Varying a nanobody against an RWD domain-containing protein

The nanobody covers a helical surface on an RWD domain-containing protein from the ananassae subgroup. The surface is largely hydrophobic, made of phenylalanine, leucine and methionine side chains bordered by polar and charged ones. Every structure here is a model, and every gain, loss or tie in binding is a computational estimate rather than a measurement.

The target sequence, possibly one domain of the protein, is: MNHETVQKSDAKMRSSELRTLEILGYPVRIVQSEPRFKVEVIVKSSNFDQVGSPDPRVGCTLLFTCPDQYPQAPPTVRIVKKRNFPDFLDLLMLTEFGRLKGSGRGRQQIVRMVTKARALVEQMARQMKKELRLFQDAEELDVL

The starting nanobody is: EVQLVESGGGLVQAGGSLRLSCVASGITISRSDLAWYRQPPGNERDWVATIAGRMTWYADSVKGRFTVSRDNAKNTLYLQMNSLEPEDTATYYCWDDNSKIWGQGTLVTVSS

Here is the predicted structure of the unmutated complex.
Amino acid sequence: MNHETVQKSDAKMRSSELRTLEILGYPVRIVQSEPRFKVEVIVKSSNFDQVGSPDPRVGCTLLFTCPDQYPQAPPTVRIVKKRNFPDFLDLLMLTEFGRLKGSGRGRQQIVRMVTKARALVEQMARQMKKELRLFQDAEELDVL
Amino acid sequence: EVQLVESGGGLVQAGGSLRLSCVASGITISRSDLAWYRQPPGNERDWVATIAGRMTWYADSVKGRFTVSRDNAKNTLYLQMNSLEPEDTATYYCWDDNSKIWGQGTLVTVSS
Repeated sequence: MNHETVQKSDAKMRSSELRTLEILGYPVRIVQSEPRFKVEVIVKSSNFDQVGSPDPRVGCTLLFTCPDQYPQAPPTVRIVKKRNFPDFLDLLMLTEFGRLKGSGRGRQQIVRMVTKARALVEQMARQMKKELRLFQDAEELDVL
Repeated sequence: EVQLVESGGGLVQAGGSLRLSCVASGITISRSDLAWYRQPPGNERDWVATIAGRMTWYADSVKGRFTVSRDNAKNTLYLQMNSLEPEDTATYYCWDDNSKIWGQGTLVTVSS
């Protein structure tokens, strides 16, 4: 396999990964193509667009920077534009991404990280909803 | 000066139970967001459980088997580990997200 064929295969895999994210419903924005590929992916809890929902909306934007060797080398990721995103979730989420990088050499690592981030954001939104109900129940008892 | 000191690690047979403690000094544990992480031999550190306010939250691999709690009077964070499996073998670390401080870790070894 010549050098040109390997580079074409890597670029095709990256384009396919972004298309996969868009099909899955994630907003994707290419921030930069050179000197390094950078892409933003928006991650939101499922209740974000529900009109009139009282549930907390949790969200963030994941900024990926791909090395030249991606997907053979992992991307770097930053968590930005956070909404209802507690500080402890930063280390938690980045630690989970680190675990995925260790197992993801040569594979679609961005899709896996976005999918994991969506699961964590959704779980956080459900946990915040649970906390609100517990607080409301305790207040009702105190008033009585 | 903030310090976190873990204890309670040791050797336990699969199916057994163990309780880890993390004694804090220099902070008031009731006002902190706290977590347990673990590092299996030869692997990166993994998230285990978090306690923040009334919220407790668990990694899928430990959900239903592990319980995080705290005793504010003793300024101590706990991890109750039940139904232990060999894959739970790791050094367990206490983390305070407010001060960004790790404990030194306590080793848990689960034998088959």

Numbering runs sequentially along each chain, without an antibody numbering scheme. At the start, the target's Phe88 is surrounded by the binder's Asp33 in CDR1, Thr50, Ala52, Met55 and Trp57 in CDR2, and Asp97 in CDR3. CDR2 also reaches the target's Gln123, Met124 and Gln127, while framework residues Tyr37, Trp47 and Trp102 meet the target around Leu91 and Leu92. Each round alters the current lead, initially this design, and is compared with it.

Round 1 changes aspartate 33 to serine, arginine 54 to tryptophan and threonine 56 to tryptophan, and in silico affinity falls sharply. In the lead, Asp33 rests against the target's Phe88, while Arg54 and Thr56 in CDR2 only graze the target, near Glu131 and Gln127 respectively. The variant has no reliable docked structure, so the loss cannot be traced to any one replacement.

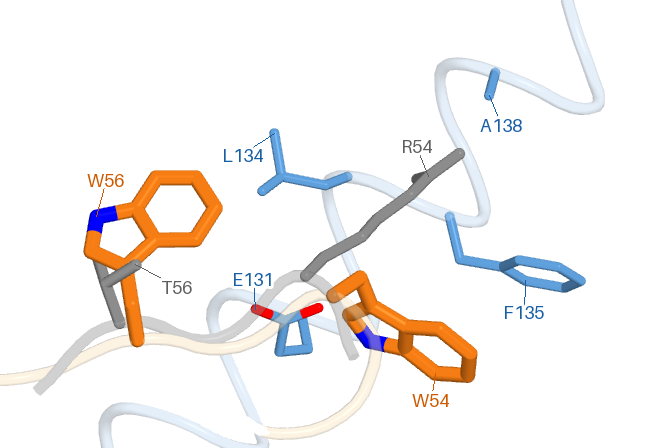
Arginine 54 to tryptophan and threonine 56 to tryptophan, overlaid on the earlier pose near target Glu131, Leu134 and Phe135, with old side chains gray, new ones orange and target residues blue. Dashes in these pictures mark polar contacts in a single prediction; the discussion ignores those that don't recur across predictions.

Round 2 swaps in methionine 55 to tyrosine, tryptophan 95 to isoleucine and aspartate 97 to methionine, which is predicted to impair binding severely. Met55 lay against the target's Phe88, Met124 and Gln127, Trp95 in CDR3 covered Leu91, and Asp97 hydrogen-bonded to the Phe88 backbone. No convincing complex emerges, perhaps because three working contacts are disturbed together.

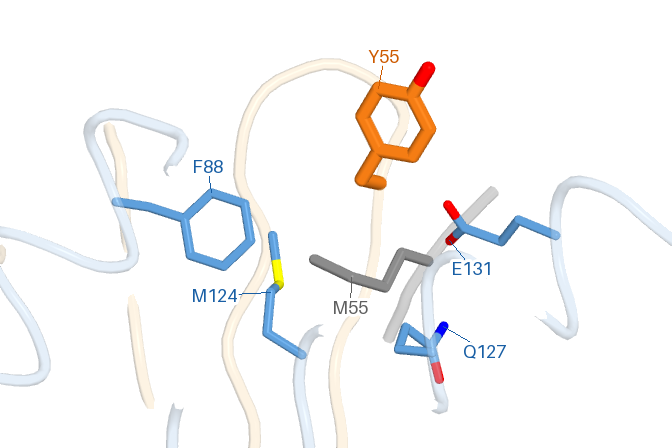
Methionine 55 to tyrosine, with target Phe88, Met124, Gln127 and Glu131.

Round 3 changes tryptophan 57 to leucine, and predicted binding is stronger. Leucine keeps contact with the target's Phe88, Gln123 and Met124 but gives up Leu89, Leu92, Leu120 and a hydrogen bond to Gln123. Meanwhile, the binder's Trp47 gains the target's Glu96 and Leu120, and its Tyr37 packs against Leu92. The smaller hydrophobic side chain may let the framework settle closer. Leu57 enters the current lead.

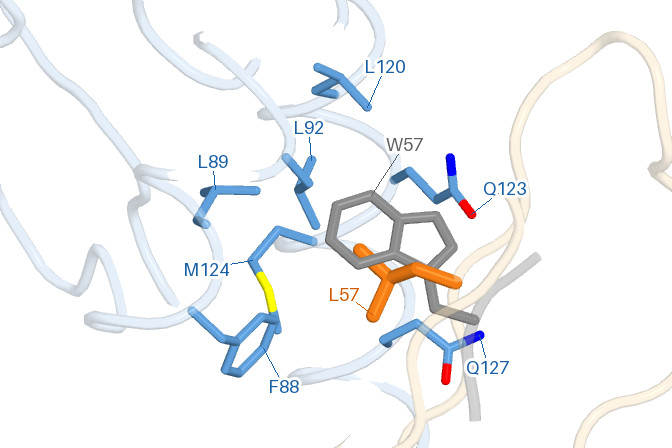
Tryptophan 57 to leucine, among target residues including Phe88, Leu92, Leu120, Gln123 and Met124.

Round 4 tests aspartate 33 to arginine, and the variant is expected to bind far less strongly than the current lead. A short, negative side chain against the target's Phe88 becomes long and positive, and the model can no longer place the binder with confidence. Crowding or the reversed charge could be responsible.

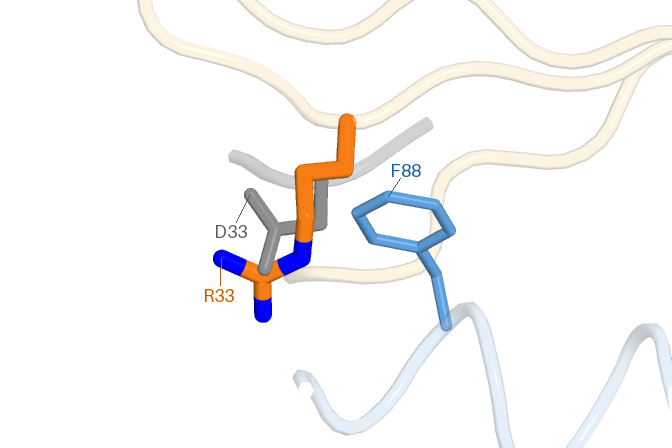
Aspartate 33 to arginine, beside target Phe88.

Round 5 combines arginine 54 to isoleucine, leucine 57 to methionine and aspartate 97 to arginine, with a strongly unfavorable computed effect on binding. Arg54 was peripheral, but Leu57 and Asp97 both touched the target's Phe88. With no dependable structure for the variant, their separate effects remain unknown.

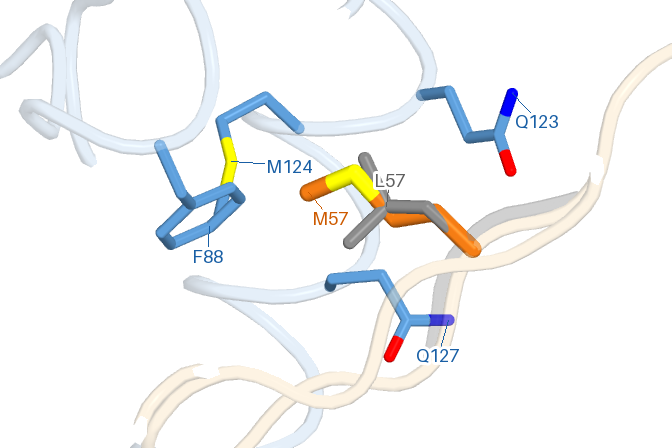
Leucine 57 to methionine, overlaid on the earlier pose with target Phe88, Gln123, Met124 and Gln127.

Round 6 changes aspartate 97 to isoleucine, and modelled affinity declines. Isoleucine reaches the target's Leu91 but loses both the packing on Phe88 and the hydrogen bond to its backbone. The binder's Tyr37 also lets go of Leu91 and Leu92, while its Arg54 gains a salt bridge to Glu131. Hydrophobicity alone seems insufficient at position 97 when contact with Phe88 is the price.

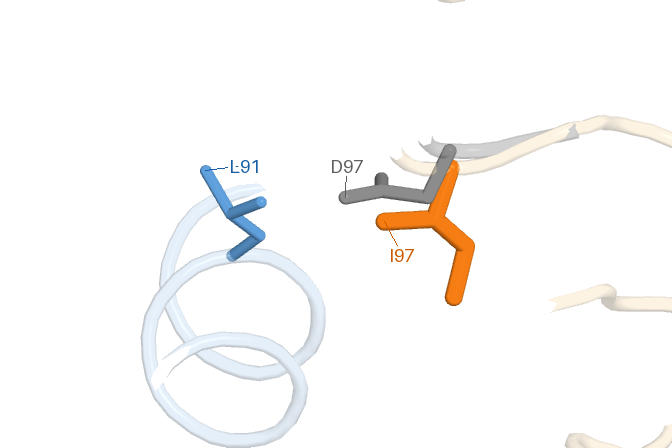
Aspartate 97 to isoleucine near target Leu91, with the old binder overlaid on the new pose.

Round 7 introduces arginine 54 to histidine, threonine 56 to proline and aspartate 97 to tryptophan, which together greatly reduce predicted binding. No trustworthy arrangement is found. The backbone of Thr56 was hydrogen-bonded to the target's Gln127, and proline, which restricts the backbone and lacks an amide hydrogen, could disrupt that pairing. Tryptophan might equally crowd Phe88, and neither idea is tested alone.

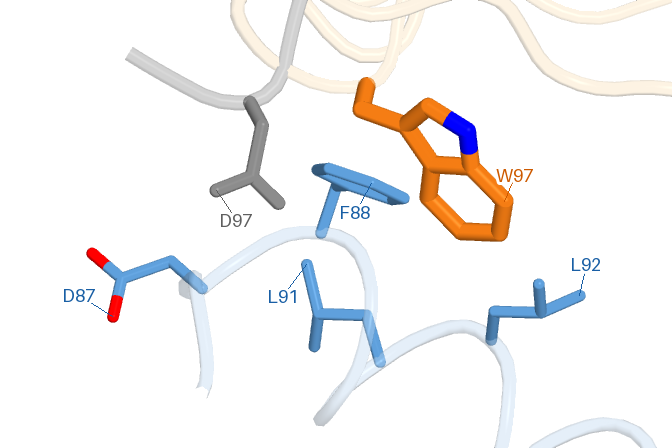
Aspartate 97 to tryptophan, with target Asp87, Phe88, Leu91 and Leu92.

Round 8 changes threonine 56 to glutamine, after which computed binding is stronger. The backbone hydrogen bond to the target's Gln127 persists, and the only contact change is that the binder's Tyr37 stops packing against Leu92. The contacts do not explain the gain. Gln56 is carried forward alongside Leu57.

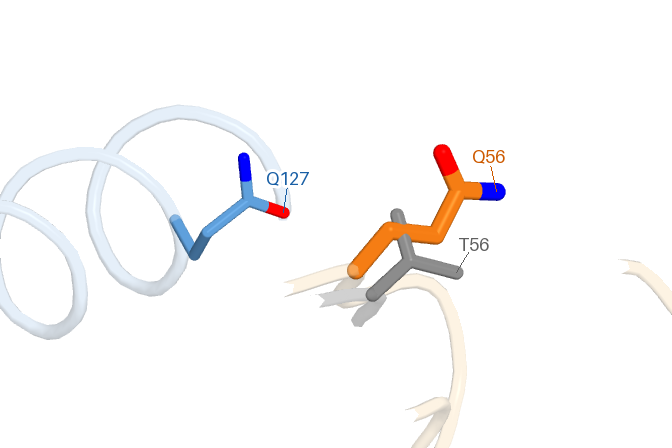
Threonine 56 to glutamine, beside target Gln127.

Round 9 tests arginine 54 to leucine, methionine 55 to isoleucine and aspartate 97 to tyrosine, and the variant is predicted to bind more strongly than the current lead. Leu54 packs against the target's Glu131, which arginine only brushed. Ile55 leaves Phe88 but keeps Met124, Gln127 and Met128. Tyr97 spans Phe88 and Leu91, where aspartate by now touched only Phe88.

The gain comes even though the binder's Tyr37 loses Leu91 and its hydrogen bond to the Leu92 backbone, and its Asp60 loses a salt bridge to the target's Lys116. Better nonpolar packing may compensate, though no single replacement can take the credit. All three join the current lead.

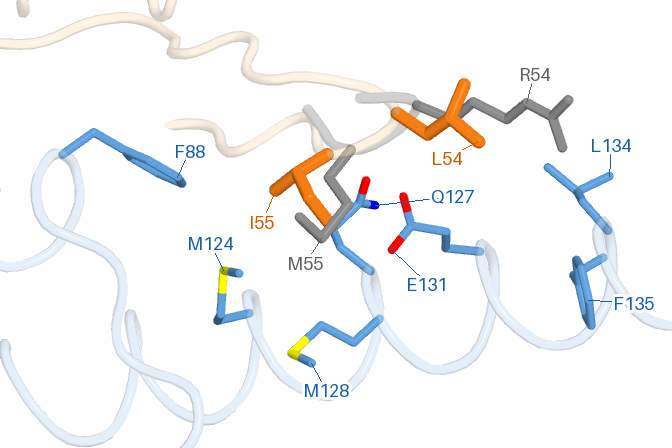
Methionine 55 to isoleucine and arginine 54 to leucine, with target residues including Phe88, Met124, Gln127, Met128 and Glu131.

Round 10 changes leucine 57 to tyrosine, and the predicted effect is strongly unfavorable. Leucine sat against the target's Gln123 and Met124, whereas tyrosine yields no credible complex. A rigid ring with a polar tip may fit poorly here. Size is unlikely to be the whole story, since the starting design accommodated tryptophan, albeit with different neighbors.

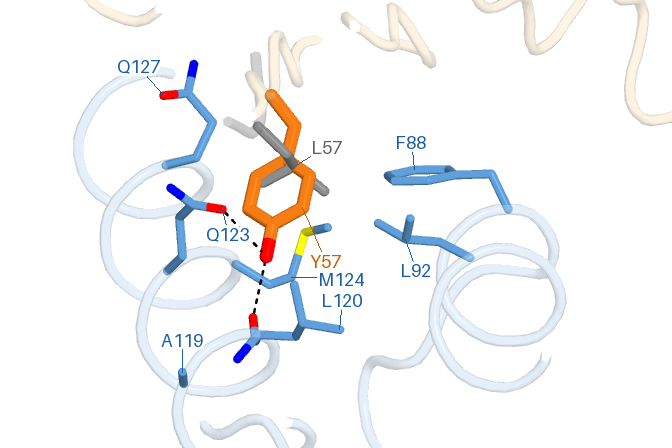
Leucine 57 to tyrosine, among target residues including Phe88, Leu120, Gln123 and Met124.

Round 11 changes tyrosine 97 to phenylalanine, and in silico affinity drops. The ring still touches the target's Phe88 and Leu91 and even adds Leu92. The missing hydroxyl apparently matters, but it had no identified hydrogen bond to the target, so the contacts leave the reason open.

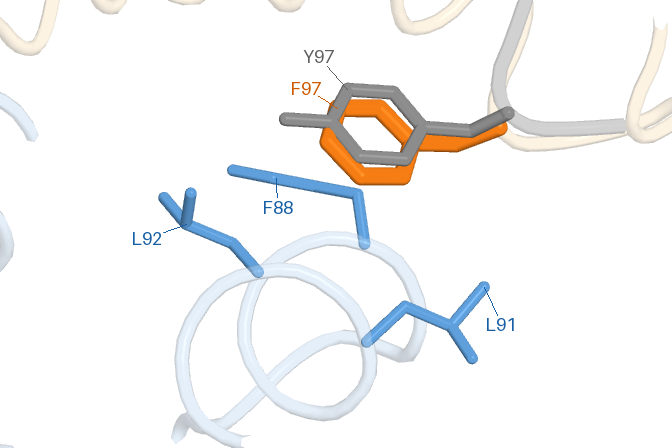
Tyrosine 97 to phenylalanine, with target Phe88, Leu91 and Leu92.

Round 12 swaps in leucine 54 to isoleucine, glutamine 56 to leucine and tyrosine 58 to phenylalanine, all in CDR2, and this impairs modelled binding. Position 54 still meets the target's Glu131, and the backbones of 56 and 58 still bond to Gln127 and Gln123. These unchanged contacts cannot account for the decline, although removing two polar groups that may face solvent could contribute.

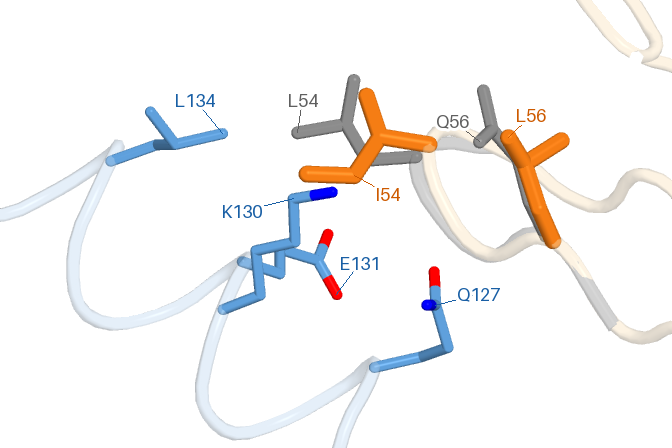
Leucine 54 to isoleucine and glutamine 56 to leucine, with target Gln127, Lys130, Glu131 and Leu134.

Round 13 changes leucine 54 to asparagine, and expected binding is about the same. Asparagine keeps the packing against the target's Glu131 and adds a hydrogen bond to it. That bond may merely repay the cost of shedding water from the amide. The current lead keeps Leu54.

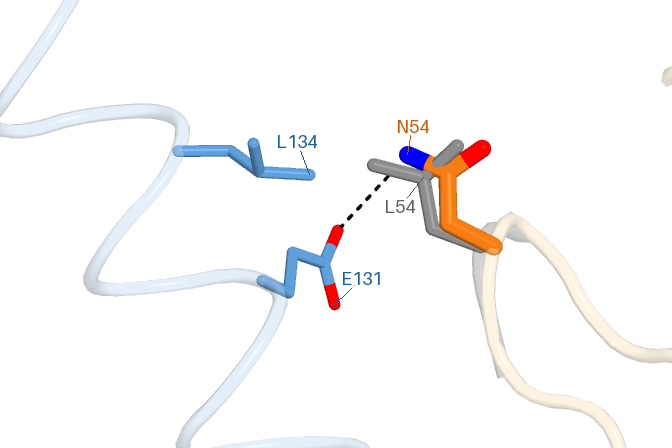
Leucine 54 to asparagine, with target Glu131 and Leu134.

Round 14 tests threonine 50 to tryptophan, glutamine 56 to leucine and tyrosine 97 to leucine, and the variant is predicted to bind far less strongly. Its placement on the target is uncertain. Thr50 and Tyr97 both touched the target's Phe88, so adding bulk at one and removing a ring at the other may spoil that fit, though Leu56 could also contribute.

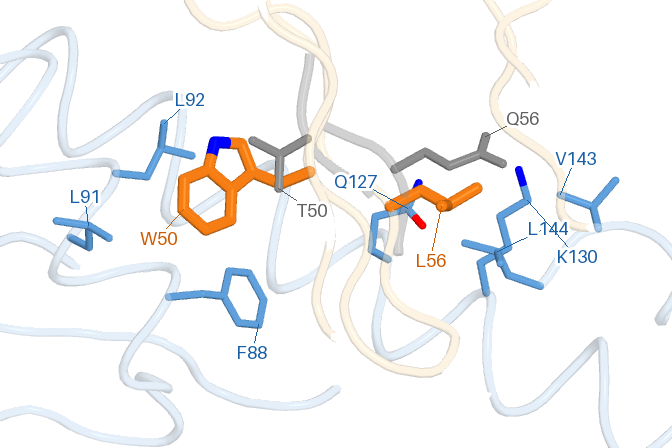
Threonine 50 to tryptophan and glutamine 56 to leucine, with target residues including Phe88, Leu91, Leu92 and Gln127.

Round 15 changes alanine 52 to tyrosine, with a strongly unfavorable computed effect. Tyrosine still touches the target's Phe88 and extends to Pro86. Despite that added contact, the result suggests that the space beside Phe88 suits a methyl group much better than a ring.

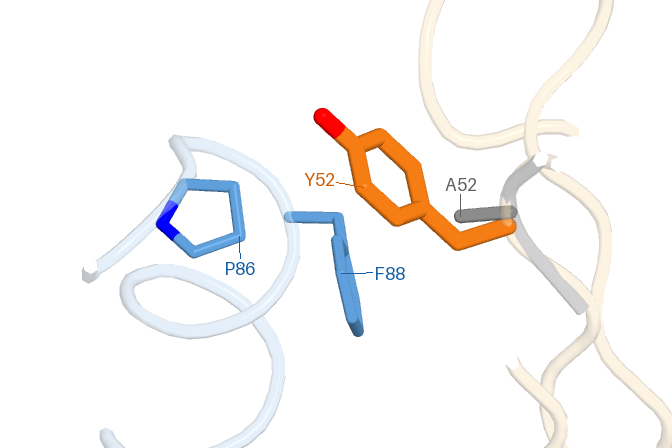
Alanine 52 to tyrosine, with target Pro86 and Phe88.

Round 16 combines aspartate 33 to tyrosine, leucine 54 to arginine and isoleucine 55 to phenylalanine, and modelled affinity falls steeply. The binder adopts a different pose. Tyr33 leaves the target's Phe88, hydrogen-bonds to Asn84 and the backbone of the target's Pro56, and touches Met128 and Leu132. Arg54 forms a salt bridge with Glu131, and Phe55 trades Gln127 for Glu131. These attractive contacts apparently do not make up for abandoning the earlier fit.

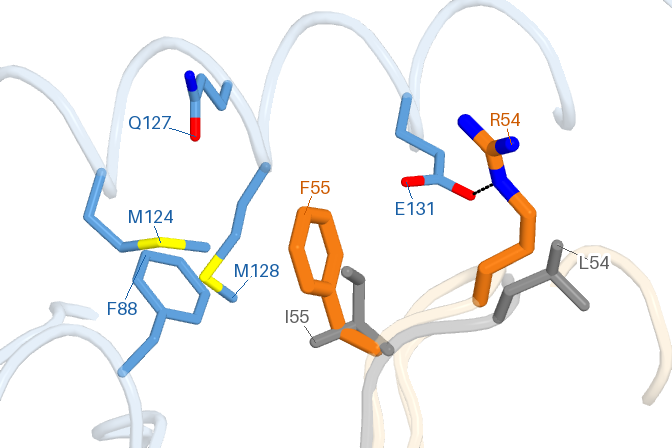
Isoleucine 55 to phenylalanine and leucine 54 to arginine near target Met124, Met128 and Glu131, with the old binder overlaid on the new pose.

Round 17 introduces aspartate 33 to leucine, tyrosine 58 to tryptophan and tyrosine 97 to phenylalanine, which severely weakens predicted binding. Leu33 still meets the target's Phe88, Trp58 keeps the backbone bond to Gln123, and Leu57 gains Leu120. However, both Phe97 and the binder's Thr50 lose Phe88. Looser packing around that ring is a plausible cause, and Phe97 was already unfavorable alone.

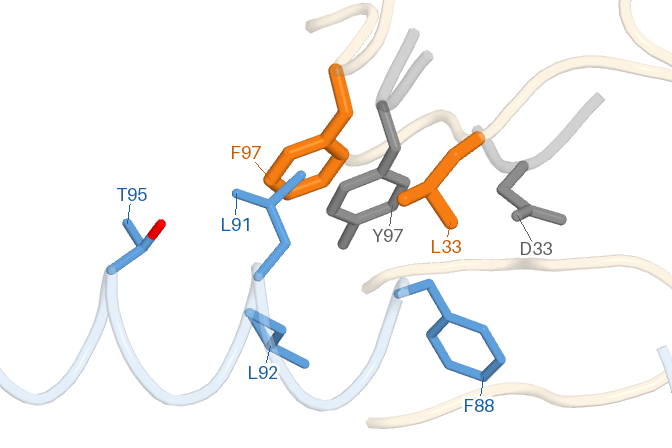
Tyrosine 97 to phenylalanine and aspartate 33 to leucine, with target Phe88, Leu91, Leu92 and Thr95.

The best design overall is the lead from round 9, carrying Leu54, Ile55, Gln56, Leu57 and Tyr97. It is predicted to bind far better than the starting nanobody, with a confidently modelled interface.

Its sequence is: EVQLVESGGGLVQAGGSLRLSCVASGITISRSDLAWYRQPPGNERDWVATIAGLIQLYADSVKGRFTVSRDNAKNTLYLQMNSLEPEDTATYYCWDYNSKIWGQGTLVTVSS

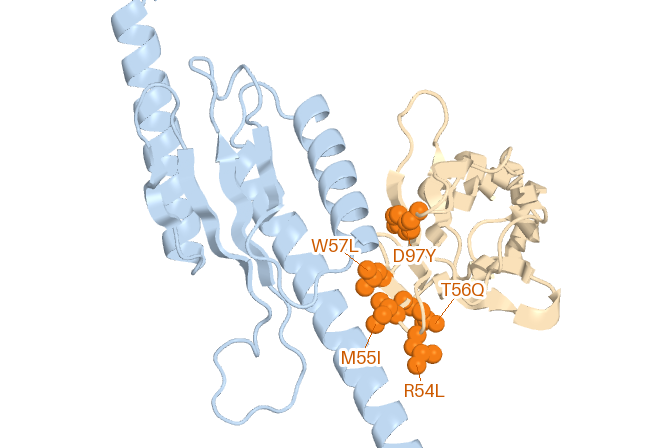
The whole final complex, with the target pale blue, the binder pale orange and the side chains that differ from the start as orange spheres.

For this target, the predictions favor a close fit around Phe88. On the binder, that means compact side chains at Asp33, Thr50 and Ala52, with a tyrosine at 97 that covers both Phe88 and Leu91. Along the target's Gln123 to Met128 stretch, they favor medium aliphatic side chains, Leu57 and the jointly introduced Ile55, together with backbone hydrogen bonds from positions 56 and 58 to Gln127 and Gln123. Glutamine is preferred over threonine at 56, while 54 accepts leucine or asparagine against the target's Glu131.

The framework completes the modelled interface, although its part was not tested by replacement. Trp47 lies on the target's Leu92, Glu96 and Leu120, Tyr37 touches Thr95, and Glu44 and Asp46 form salt bridges with Arg99. The binder's Lys63 remains near the target's like-charged Arg126.

The predictions disfavor arginine at 33, tyrosine at 52 or 57, and isoleucine or phenylalanine at 97. They also argue against choosing a replacement just because it adds a contact or salt bridge, especially when it loosens the packing around the target's Phe88.